# A minibinder at the surface of a TRM112-like protein

The starting design is a helical minibinder of 77 residues that rests mainly by its third and fourth helices against its target, the multifunctional methyltransferase subunit TRM112-like protein from Myxobolidae. All structures and substitution effects here are computed predictions, not measurements.

Starting binder: GITREELKDLIIETYKKGKKEGKSLEEIAKEIMEKAKEKSPEAAKYVVLEVIELFPPYFEVPPDEYDEFVLHLVLFQ

Target: MKLLVHNILKSNDPASKIGYPLKLQIDEKTELHINYNANTIKNLLTKIDYGVLCDVSRIAGYDKLPDMLPSPDQQDEEFLKMVHHALLEIDVVEGSLEDPDTGRVYQIHNGIPNMIIEFSHVKF

The two are predicted to dock like this:
């Protein structure tokens, strides 16, 4: 599971009020090489929760992200490469995700979170 | 609006049809997001979550190909 996926994931437990962020436990991780693209990272920064990424990257052992999102004029190539590494190059192979409201646990196996629950009745 | 089950069917049908037609993961992701936005702006917010939940039973793709597909869905969101 990439940390980008963690940043987007929300609990689907019907009893959950917010269900975000999911509490990550890492049992096994790996690091991958992914080709850097500055425009991709700039786009993702407009769509993610940076604070959640910062917290979970530290849980994954990556401490380079600044605590606060820099202003856009301070988001240089060095910063964008750090975000790229955190979002796309850290893979949680084994672990769990916990709903902070209900305590429901979702397993991560072979880099894939199992979010399956038996029933869903959400209408959009 | 659209129900969660209707959104799942839209995603599955569009993915399977696109794969059969030889479309790239990027093209399939774009089409799914466009169709979801057409149904409801609210439904488009759940497309990425539904894809993550539908894998592995419906997509049977390698984890790296799945991660690429999710990235494209977020970029088109």
């Amino acid at each position: 599971m990439k940390l980008l996926v963690h940043n987007i994931l929300k609990s689907n437990d019907p009893a959950s009020k917010i269900g975000y962020p999911l509490k990550l436990q890492i049992d096994e991780k790996t690091e991958l090489h992914i080709n850097y693209n500055a425009n991709t990272i700039k786009n993702l920064l407009t769509k993610i929760d940076y604070g959640v990424l910062c917290d979970v990257s530290r849980i994954a052992g990556y401490d380079k992200l600044p605590d606060m999102l820099p202003s856009p004029d301070q988001q240089d190539e060095e910063f964008l490469k750090m975000v790229h590494h955190a979002l796309l190059e850290i893979d949680v192979v084994e672990g769990s995700l916990e709903d902070p409201d209900t305590g429901r646990v979702y397993q991560i196996h072979n880099g894939i979170p199992n979010m399956i629950i038996e029933f869903s009745h959400v209408k959009f | 609006g659209i129900t969660r089950e209707e959104l799942k069917d839209l995603i599955i049908e569009t993915y399977k049809k696109g794969k059969k037609e030889g479309k790239s993961l990027e093209e399939i992701a774009k089409e799914i997001m466009e169709k979801a936005k057409e149904k409801s702006p609210e439904a488009a917010k759940y497309v990425v979550l539904e894809v993550i939940e539908l894998f592995p039973p419906y997509f049977e793709v390698p984890p790296d190909e799945y991660d690429e597909f999710v990235l494209h869905l977020v970029l088109f969101q």

Binder helix 3 lies across the target's Ile8, Leu9, Asn12 and Met115. Helix 4 meets target Lys2 and the helical stretch from Thr40 to Lys47, while the binder's N-terminus runs along the target's C-terminal tail. Each round alters the parent sequence, meaning the best binder so far.

## Helices 3 and 4 and the N-terminal region

Problem 1. With F76W, at the end of helix 4, how does predicted binding compare with the parent's?

Solution. It is comparable, and the parent is kept. Both rings only graze target Lys47, so the larger one adds little. Binder Ile2 and Arg4 lose their backbone hydrogen bonds to the target's tail at no evident cost.

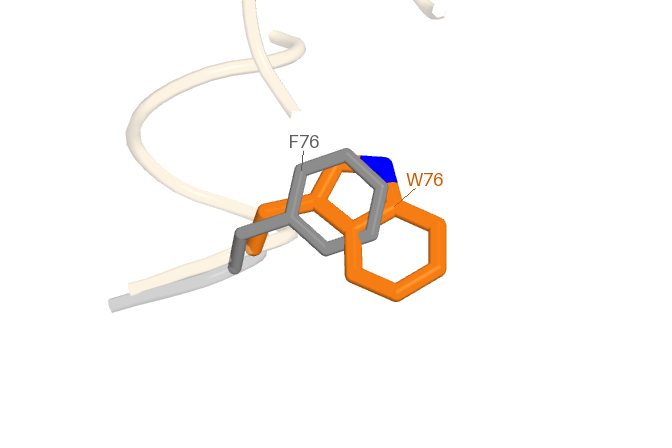
F76W, with the old side chain gray and the new one orange; target residues, blue in close-ups, are too distant to appear here. Here and below, any dashes link polar atoms that lie close in one sampled model; some don't hold up in repeat predictions, and the text doesn't count them.

Problem 2. Is I52M, in helix 3, likely to strengthen binding?

Solution. No, it is predicted to be neutral, and Ile52 stays. Flexible methionine keeps isoleucine's contact with target Leu9 and also reaches Val5. Binder Gln77 gains a backbone hydrogen bond to target Lys47, but binder Phe55 leaves target Ile112, so gains and losses may cancel.

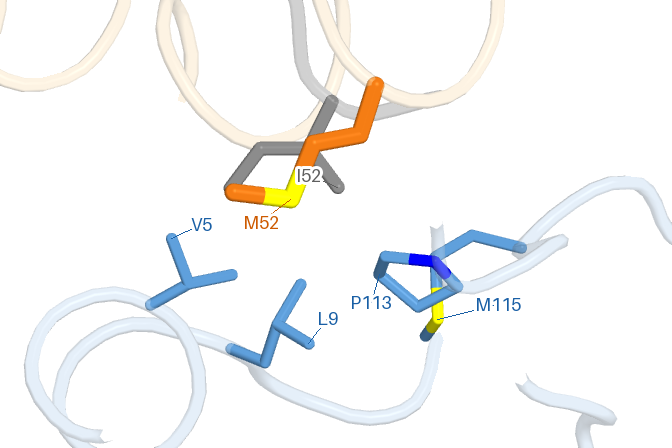
I52M beside target Val5, Leu9, Pro113 and Met115.

Problem 3. Would V74A, in helix 4, hurt the binder's grip?

Solution. Yes, predicted binding is far weaker, and Val74 stays. Valine nestles against target Ile8 and Leu44 while its backbone bonds to Lys47. Alanine has two fewer methyl groups and probably leaves this hydrophobic patch underfilled, although the variant cannot be placed reliably enough to inspect.

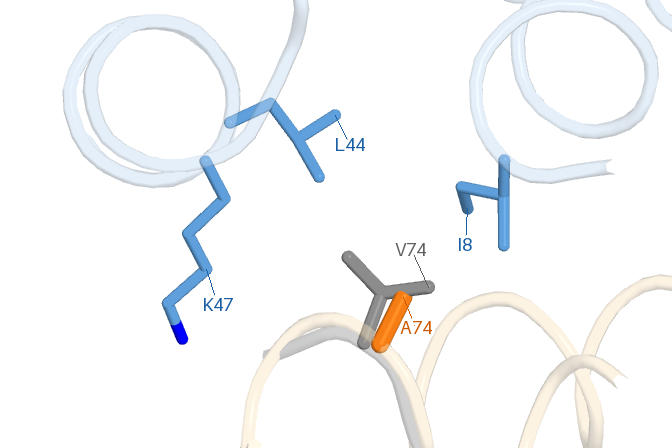
V74A laid onto the parent's pose, with target Ile8, Leu44 and Lys47.

Problem 4. Does L7F+Y46F, in helices 1 and 3, help, hurt or make no difference?

Solution. It makes little predicted difference, and neither substitution is kept. Both positions lose their contact with target Phe124, and the backbone hydrogen bonds to the tail disappear again. This suggests that the tail contributes little.

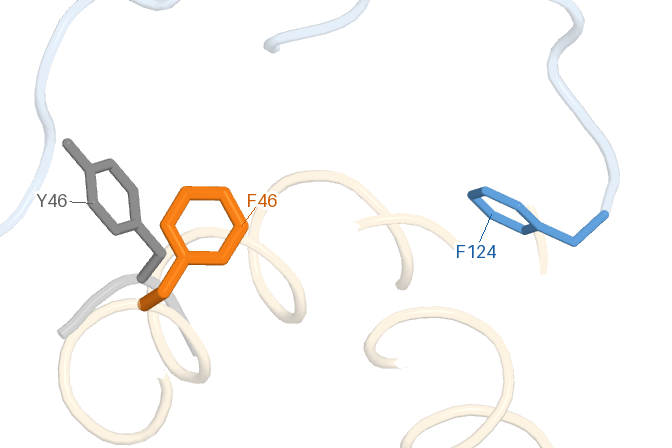
Y46F beside target Phe124.

Problem 5. As far as binding goes, would one regret ordering G1L, at the N-terminus?

Solution. Not really: predicted binding is about the same, and the parent stands. Glycine only brushes target Phe124, and leucine finds no lasting partner for its hydrophobic side chain.

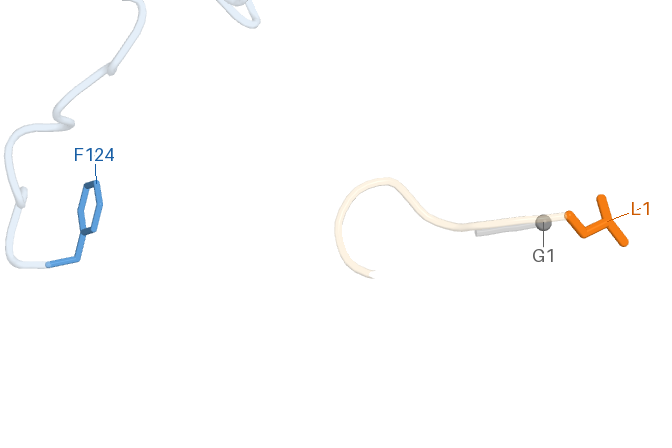
G1L near target Phe124.

## Around the target's Asn12, Lys2 and Lys47

Problem 6. After E53H, in helix 3, how does the binder compare with the parent?

Solution. It is predicted to bind better, and E53H joins the parent sequence. Glutamate hydrogen-bonds to target Asn12 and leans on Met115. Histidine rests against both and hydrogen-bonds to the backbone of target Lys10. Its ring seems to suit this loop by offering a flat surface and a polar nitrogen together.

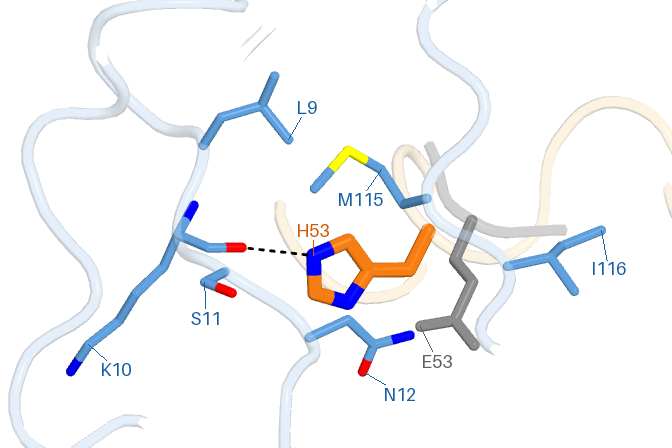
E53H among target Lys10, Ser11, Asn12 and Met115.

Problem 7. Is D67Q, in helix 4, likely to strengthen binding?

Solution. No, it is predicted to weaken it, so Asp67 stays. Aspartate forms a salt bridge with target Lys2. Glutamine still touches that lysine and hydrogen-bonds to it, which points to the missing negative charge as the cost. A contact gained between binder Val74 and target Ile8 does not compensate.

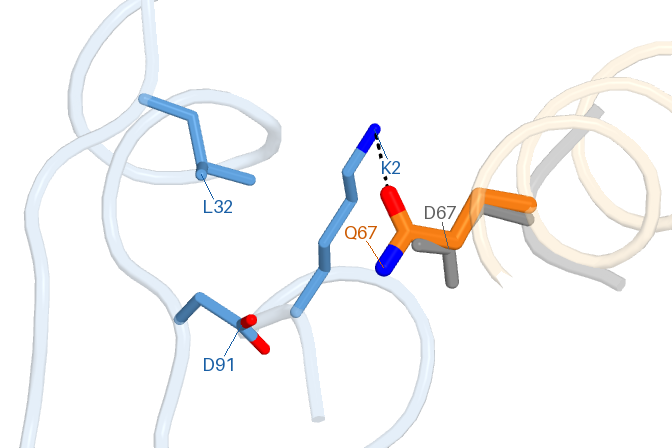
D67Q with target Lys2, Leu32 and Asp91.

Problem 8. Would Y66D+Q77M, in helix 4 and at the C-terminus, loosen the binder's hold?

Solution. Yes, the modelled hold is much weaker, and the pair is dropped. Tyr66 skims target Val5 and Pro113, whereas aspartate makes no stable contact. Met77 trades glutamine's backbone hydrogen bond to target Lys47 for contact with Ile8. The binder shifts, and its Ile52 leaves target Leu9. A charge near nonpolar surface may be costly, but neither substitution can be blamed alone.

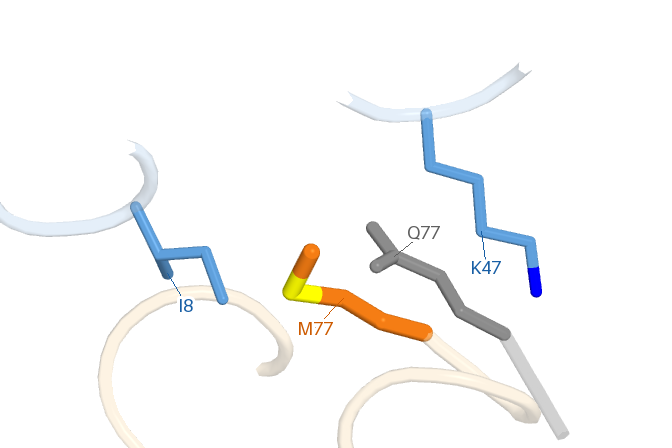
Q77M with target Ile8 and Lys47.

## Helix 3 across the target's Leu9

Problem 9. How does I52W, in helix 3, rate: helpful, harmful or neutral?

Solution. It is predicted to be harmful, and Ile52 remains. In the current parent, isoleucine touches target Val5 and Leu9. Tryptophan keeps both and adds Pro113, so the contacts alone do not explain the decline. Since methionine is tolerated, the bulky, rigid ring may simply fit less comfortably.

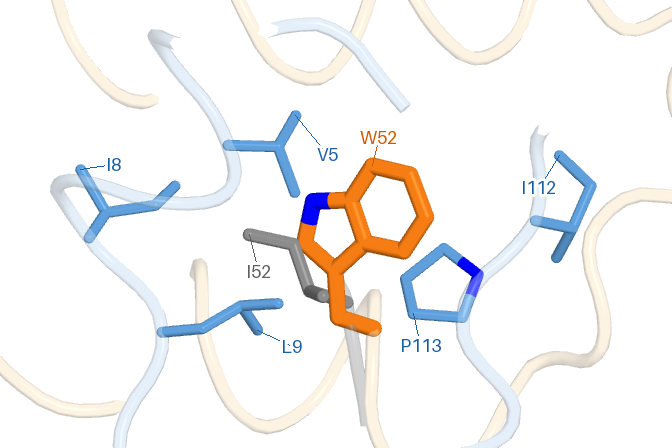
I52W among target Val5, Ile8, Leu9, Ile112 and Pro113.

Problem 10. Would ordering L49M+E50I, both in helix 3, be cause for regret?

Solution. Probably, since predicted binding worsens, and the parent is kept. Leu49 lies against target Leu9 and Lys10, while methionine retains only Leu9. Ile50 reaches target Phe124, where glutamate has no steady partner. A tail contact may be poor compensation for Lys10, though the two effects cannot be separated.

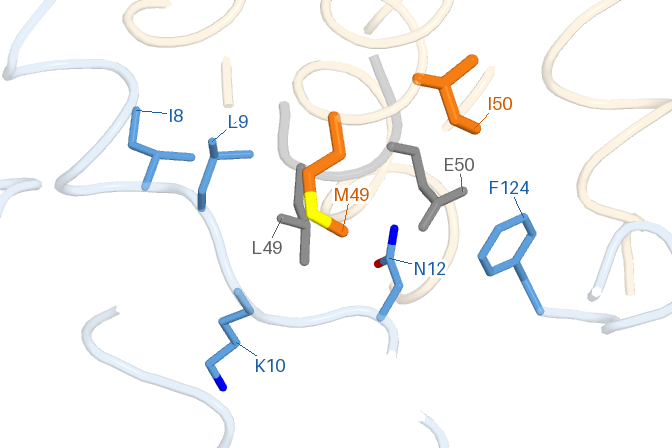
L49M+E50I with target Ile8, Leu9, Lys10, Asn12 and Phe124.

Problem 11. With L49N, in helix 3, how does binding compare with the parent's?

Solution. It is predicted to improve, and L49N is carried forward alongside E53H. Asparagine gives up leucine's packing against target Lys10 but stays on Leu9 and hydrogen-bonds to the backbone of Ile8 and Lys10. A short amide can both donate and accept hydrogen bonds, so it probably satisfies backbone groups that leucine can only cover.

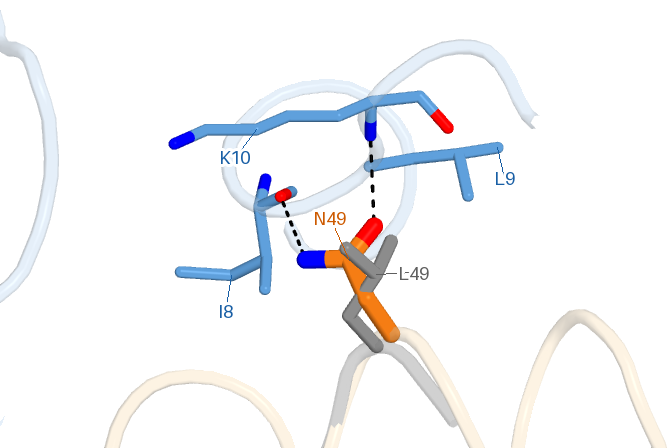
L49N beside target Ile8, Leu9 and Lys10.

## Around the target's Leu44, Ile112 and Ile8

Problem 12. Is R4D+L71H, in helices 1 and 4, likely to tighten binding?

Solution. No, predicted binding is far worse, and both are discarded. In the parent, Arg4 hydrogen-bonds to target Asn12 and Leu71 sits against target Leu44. The variant has no trustworthy placement, so its contacts are unknown. The charge reversal, the polar ring facing a leucine, or both could be responsible.

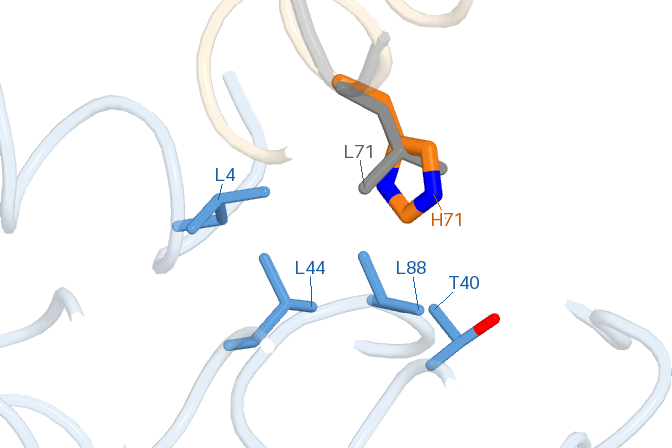
L71H with target Leu4, Thr40, Leu44 and Leu88.

Problem 13. Would Y66F+V70I, both in helix 4, hurt the binder's grip?

Solution. No, the predicted grip improves, and both enter the parent sequence. Tyr66 only grazes target Val5 and Pro113, but phenylalanine settles on Ile112. Position 70 brushes target Val5 before and after. Binder Asn49 and Val74 also gain packing against target Lys10 and Lys47, respectively. Losing the hydroxyl plausibly suits the nonpolar surface, but neither substitution is tested alone.

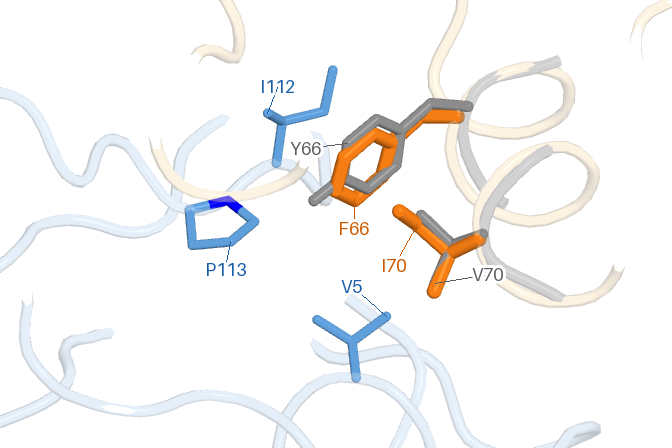
Y66F+V70I with target Val5, Ile112 and Pro113.

Problem 14. Does V48P, in helix 3, help, hurt or leave binding alone?

Solution. It hurts predicted binding, and Val48 stays. Valine sits firmly on target Ile8, which proline scarcely reaches. Neighboring Asn49 loses its bond to the target's Ile8 backbone and its packing on Lys10, perhaps because proline, lacking a backbone NH, distorts the helix. New contacts from binder Ile52 to target Ile8 and binder Gln77 to target Lys47 do not make up for it.

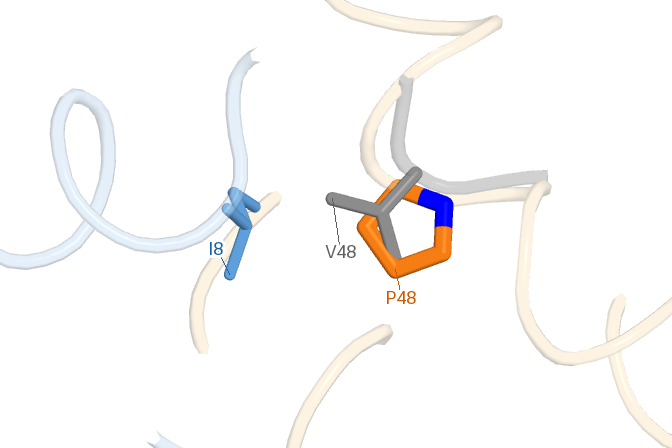
V48P beside target Ile8.

Problem 15. Would one regret ordering V74A, in helix 4, on the present parent?

Solution. Probably: predicted binding falls sharply, and valine is retained. Alanine preserves the backbone hydrogen bond to target Lys47 but loses the packing against Leu44 and Lys47. The binder moves, and its Asn49 stops packing against target Lys10. Together with round 3, this suggests that the valine side chain anchors helix 4.

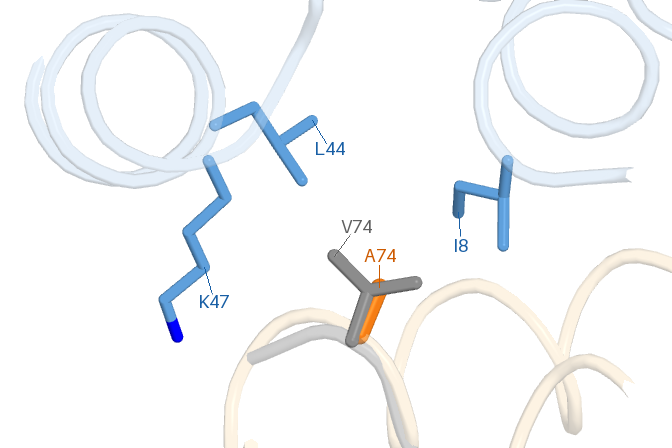
V74A with target Ile8, Leu44 and Lys47.

## The target's termini and its Lys10 loop

Problem 16. Following V61G+D67Q, in helix 4 and the loop before it, how does the binder compare with the parent?

Solution. It is predicted to bind far worse, and the parent stands. Gln67 again replaces the salt bridge to target Lys2 with a hydrogen bond, while loop position 61 has no stable target contact either way. The binder shifts: Asn49 loses its bond to target Ile8 and packing on Lys10, and Pro57 leaves target Ile116. Glycine may loosen the loop and deepen the loss seen in round 7, although the parents differ.

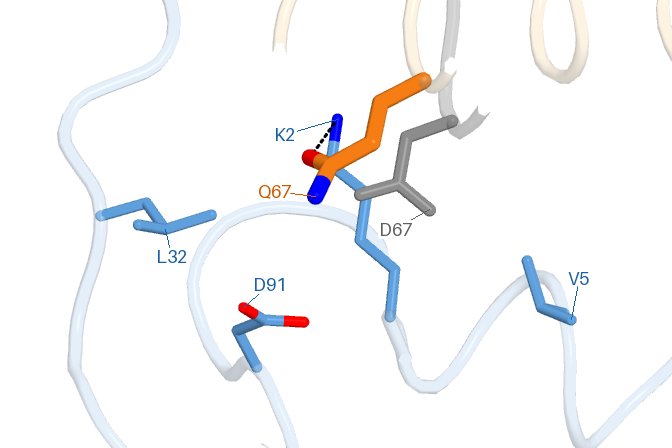
D67Q with target Lys2, Val5, Leu32 and Asp91.

Problem 17. Is E5D, in helix 1, likely to strengthen binding?

Solution. No, it is predicted to be neutral and is not kept. Glu5 has no lasting partner, whereas aspartate touches target Ser120 and hydrogen-bonds to it through both backbone and side chain. The pose changes, bringing binder Ile2, Arg4 and Leu7 to target Phe124. Meanwhile, binder Asn49, Asp67 and Val74 lose packing against target Lys10, Lys2 and Lys47, respectively, which may offset the gains.

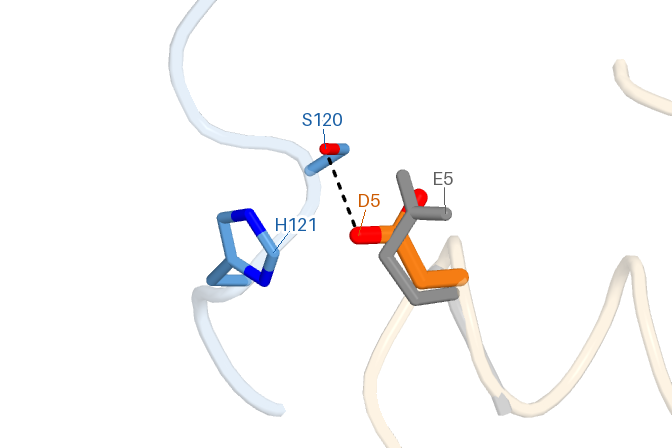
E5D with target Ser120 and His121, the parent laid onto the new pose.

Problem 18. Would N49Y, in helix 3, weaken the binder's hold?

Solution. Yes, the predicted loss is large, and Asn49 stays. Tyrosine touches target Lys10 and hydrogen-bonds to Asn12, but forfeits the Leu9 contact and the bonds to the Ile8 and Lys10 backbone. Binder His53 also loses its bond to target Lys10, while binder Arg4 gains target Phe124. The ring seems too long to reproduce asparagine's close backbone pairing.

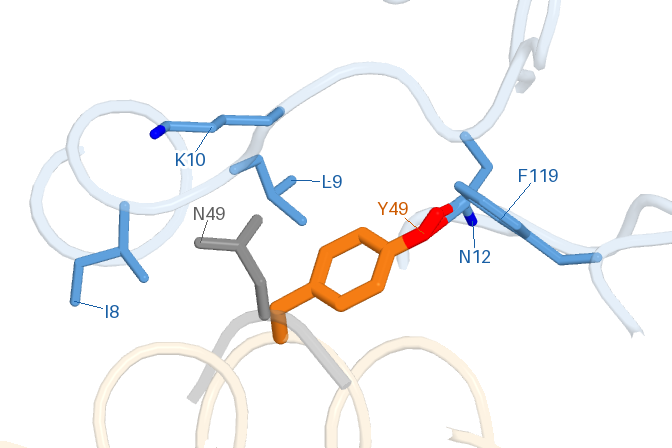
N49Y with target Ile8, Leu9, Lys10, Asn12 and Phe119.

## The whole interface

The best design carries L49N+E53H+Y66F+V70I. It is predicted to bind far better than the starting design, with a confidently modelled interface.

Final binder: GITREELKDLIIETYKKGKKEGKSLEEIAKEIMEKAKEKSPEAAKYVVNEVIHLFPPYFEVPPDEFDEFILHLVLFQ

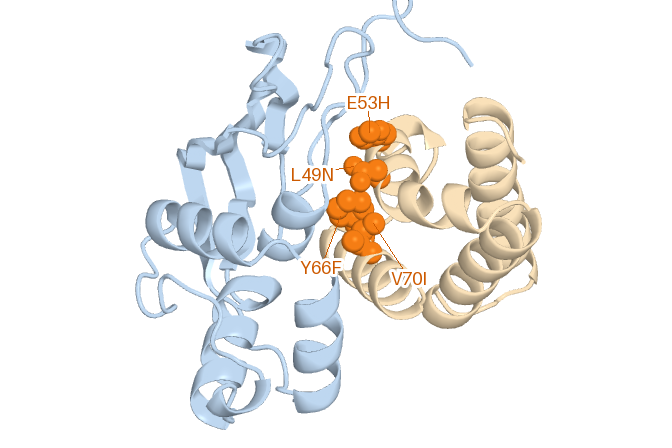
The final complex, with the target pale blue, the binder pale orange and the side chains that differ from the start as orange spheres.

On helix 3, the predictions favor side chains that hydrogen-bond to the target's backbone at Ile8 and Lys10: a short amide at binder position 49 and histidine at 53. Beside them, moderately sized hydrophobic residues, Val48 and isoleucine or methionine at 52, cover target Val5, Ile8 and Leu9.

On helix 4, they favor a negative charge at 67 for target Lys2 and valine at 74, which joins Leu71 and Leu75 around target Leu44. Phe66, resting on target Ile112, is favored in combination with Ile70.

The predictions argue against proline at 48, large aromatic rings at 49 or 52, neutralizing Asp67 and trimming Val74. Contacts with the target's C-terminal tail come and go with little apparent effect on predicted binding.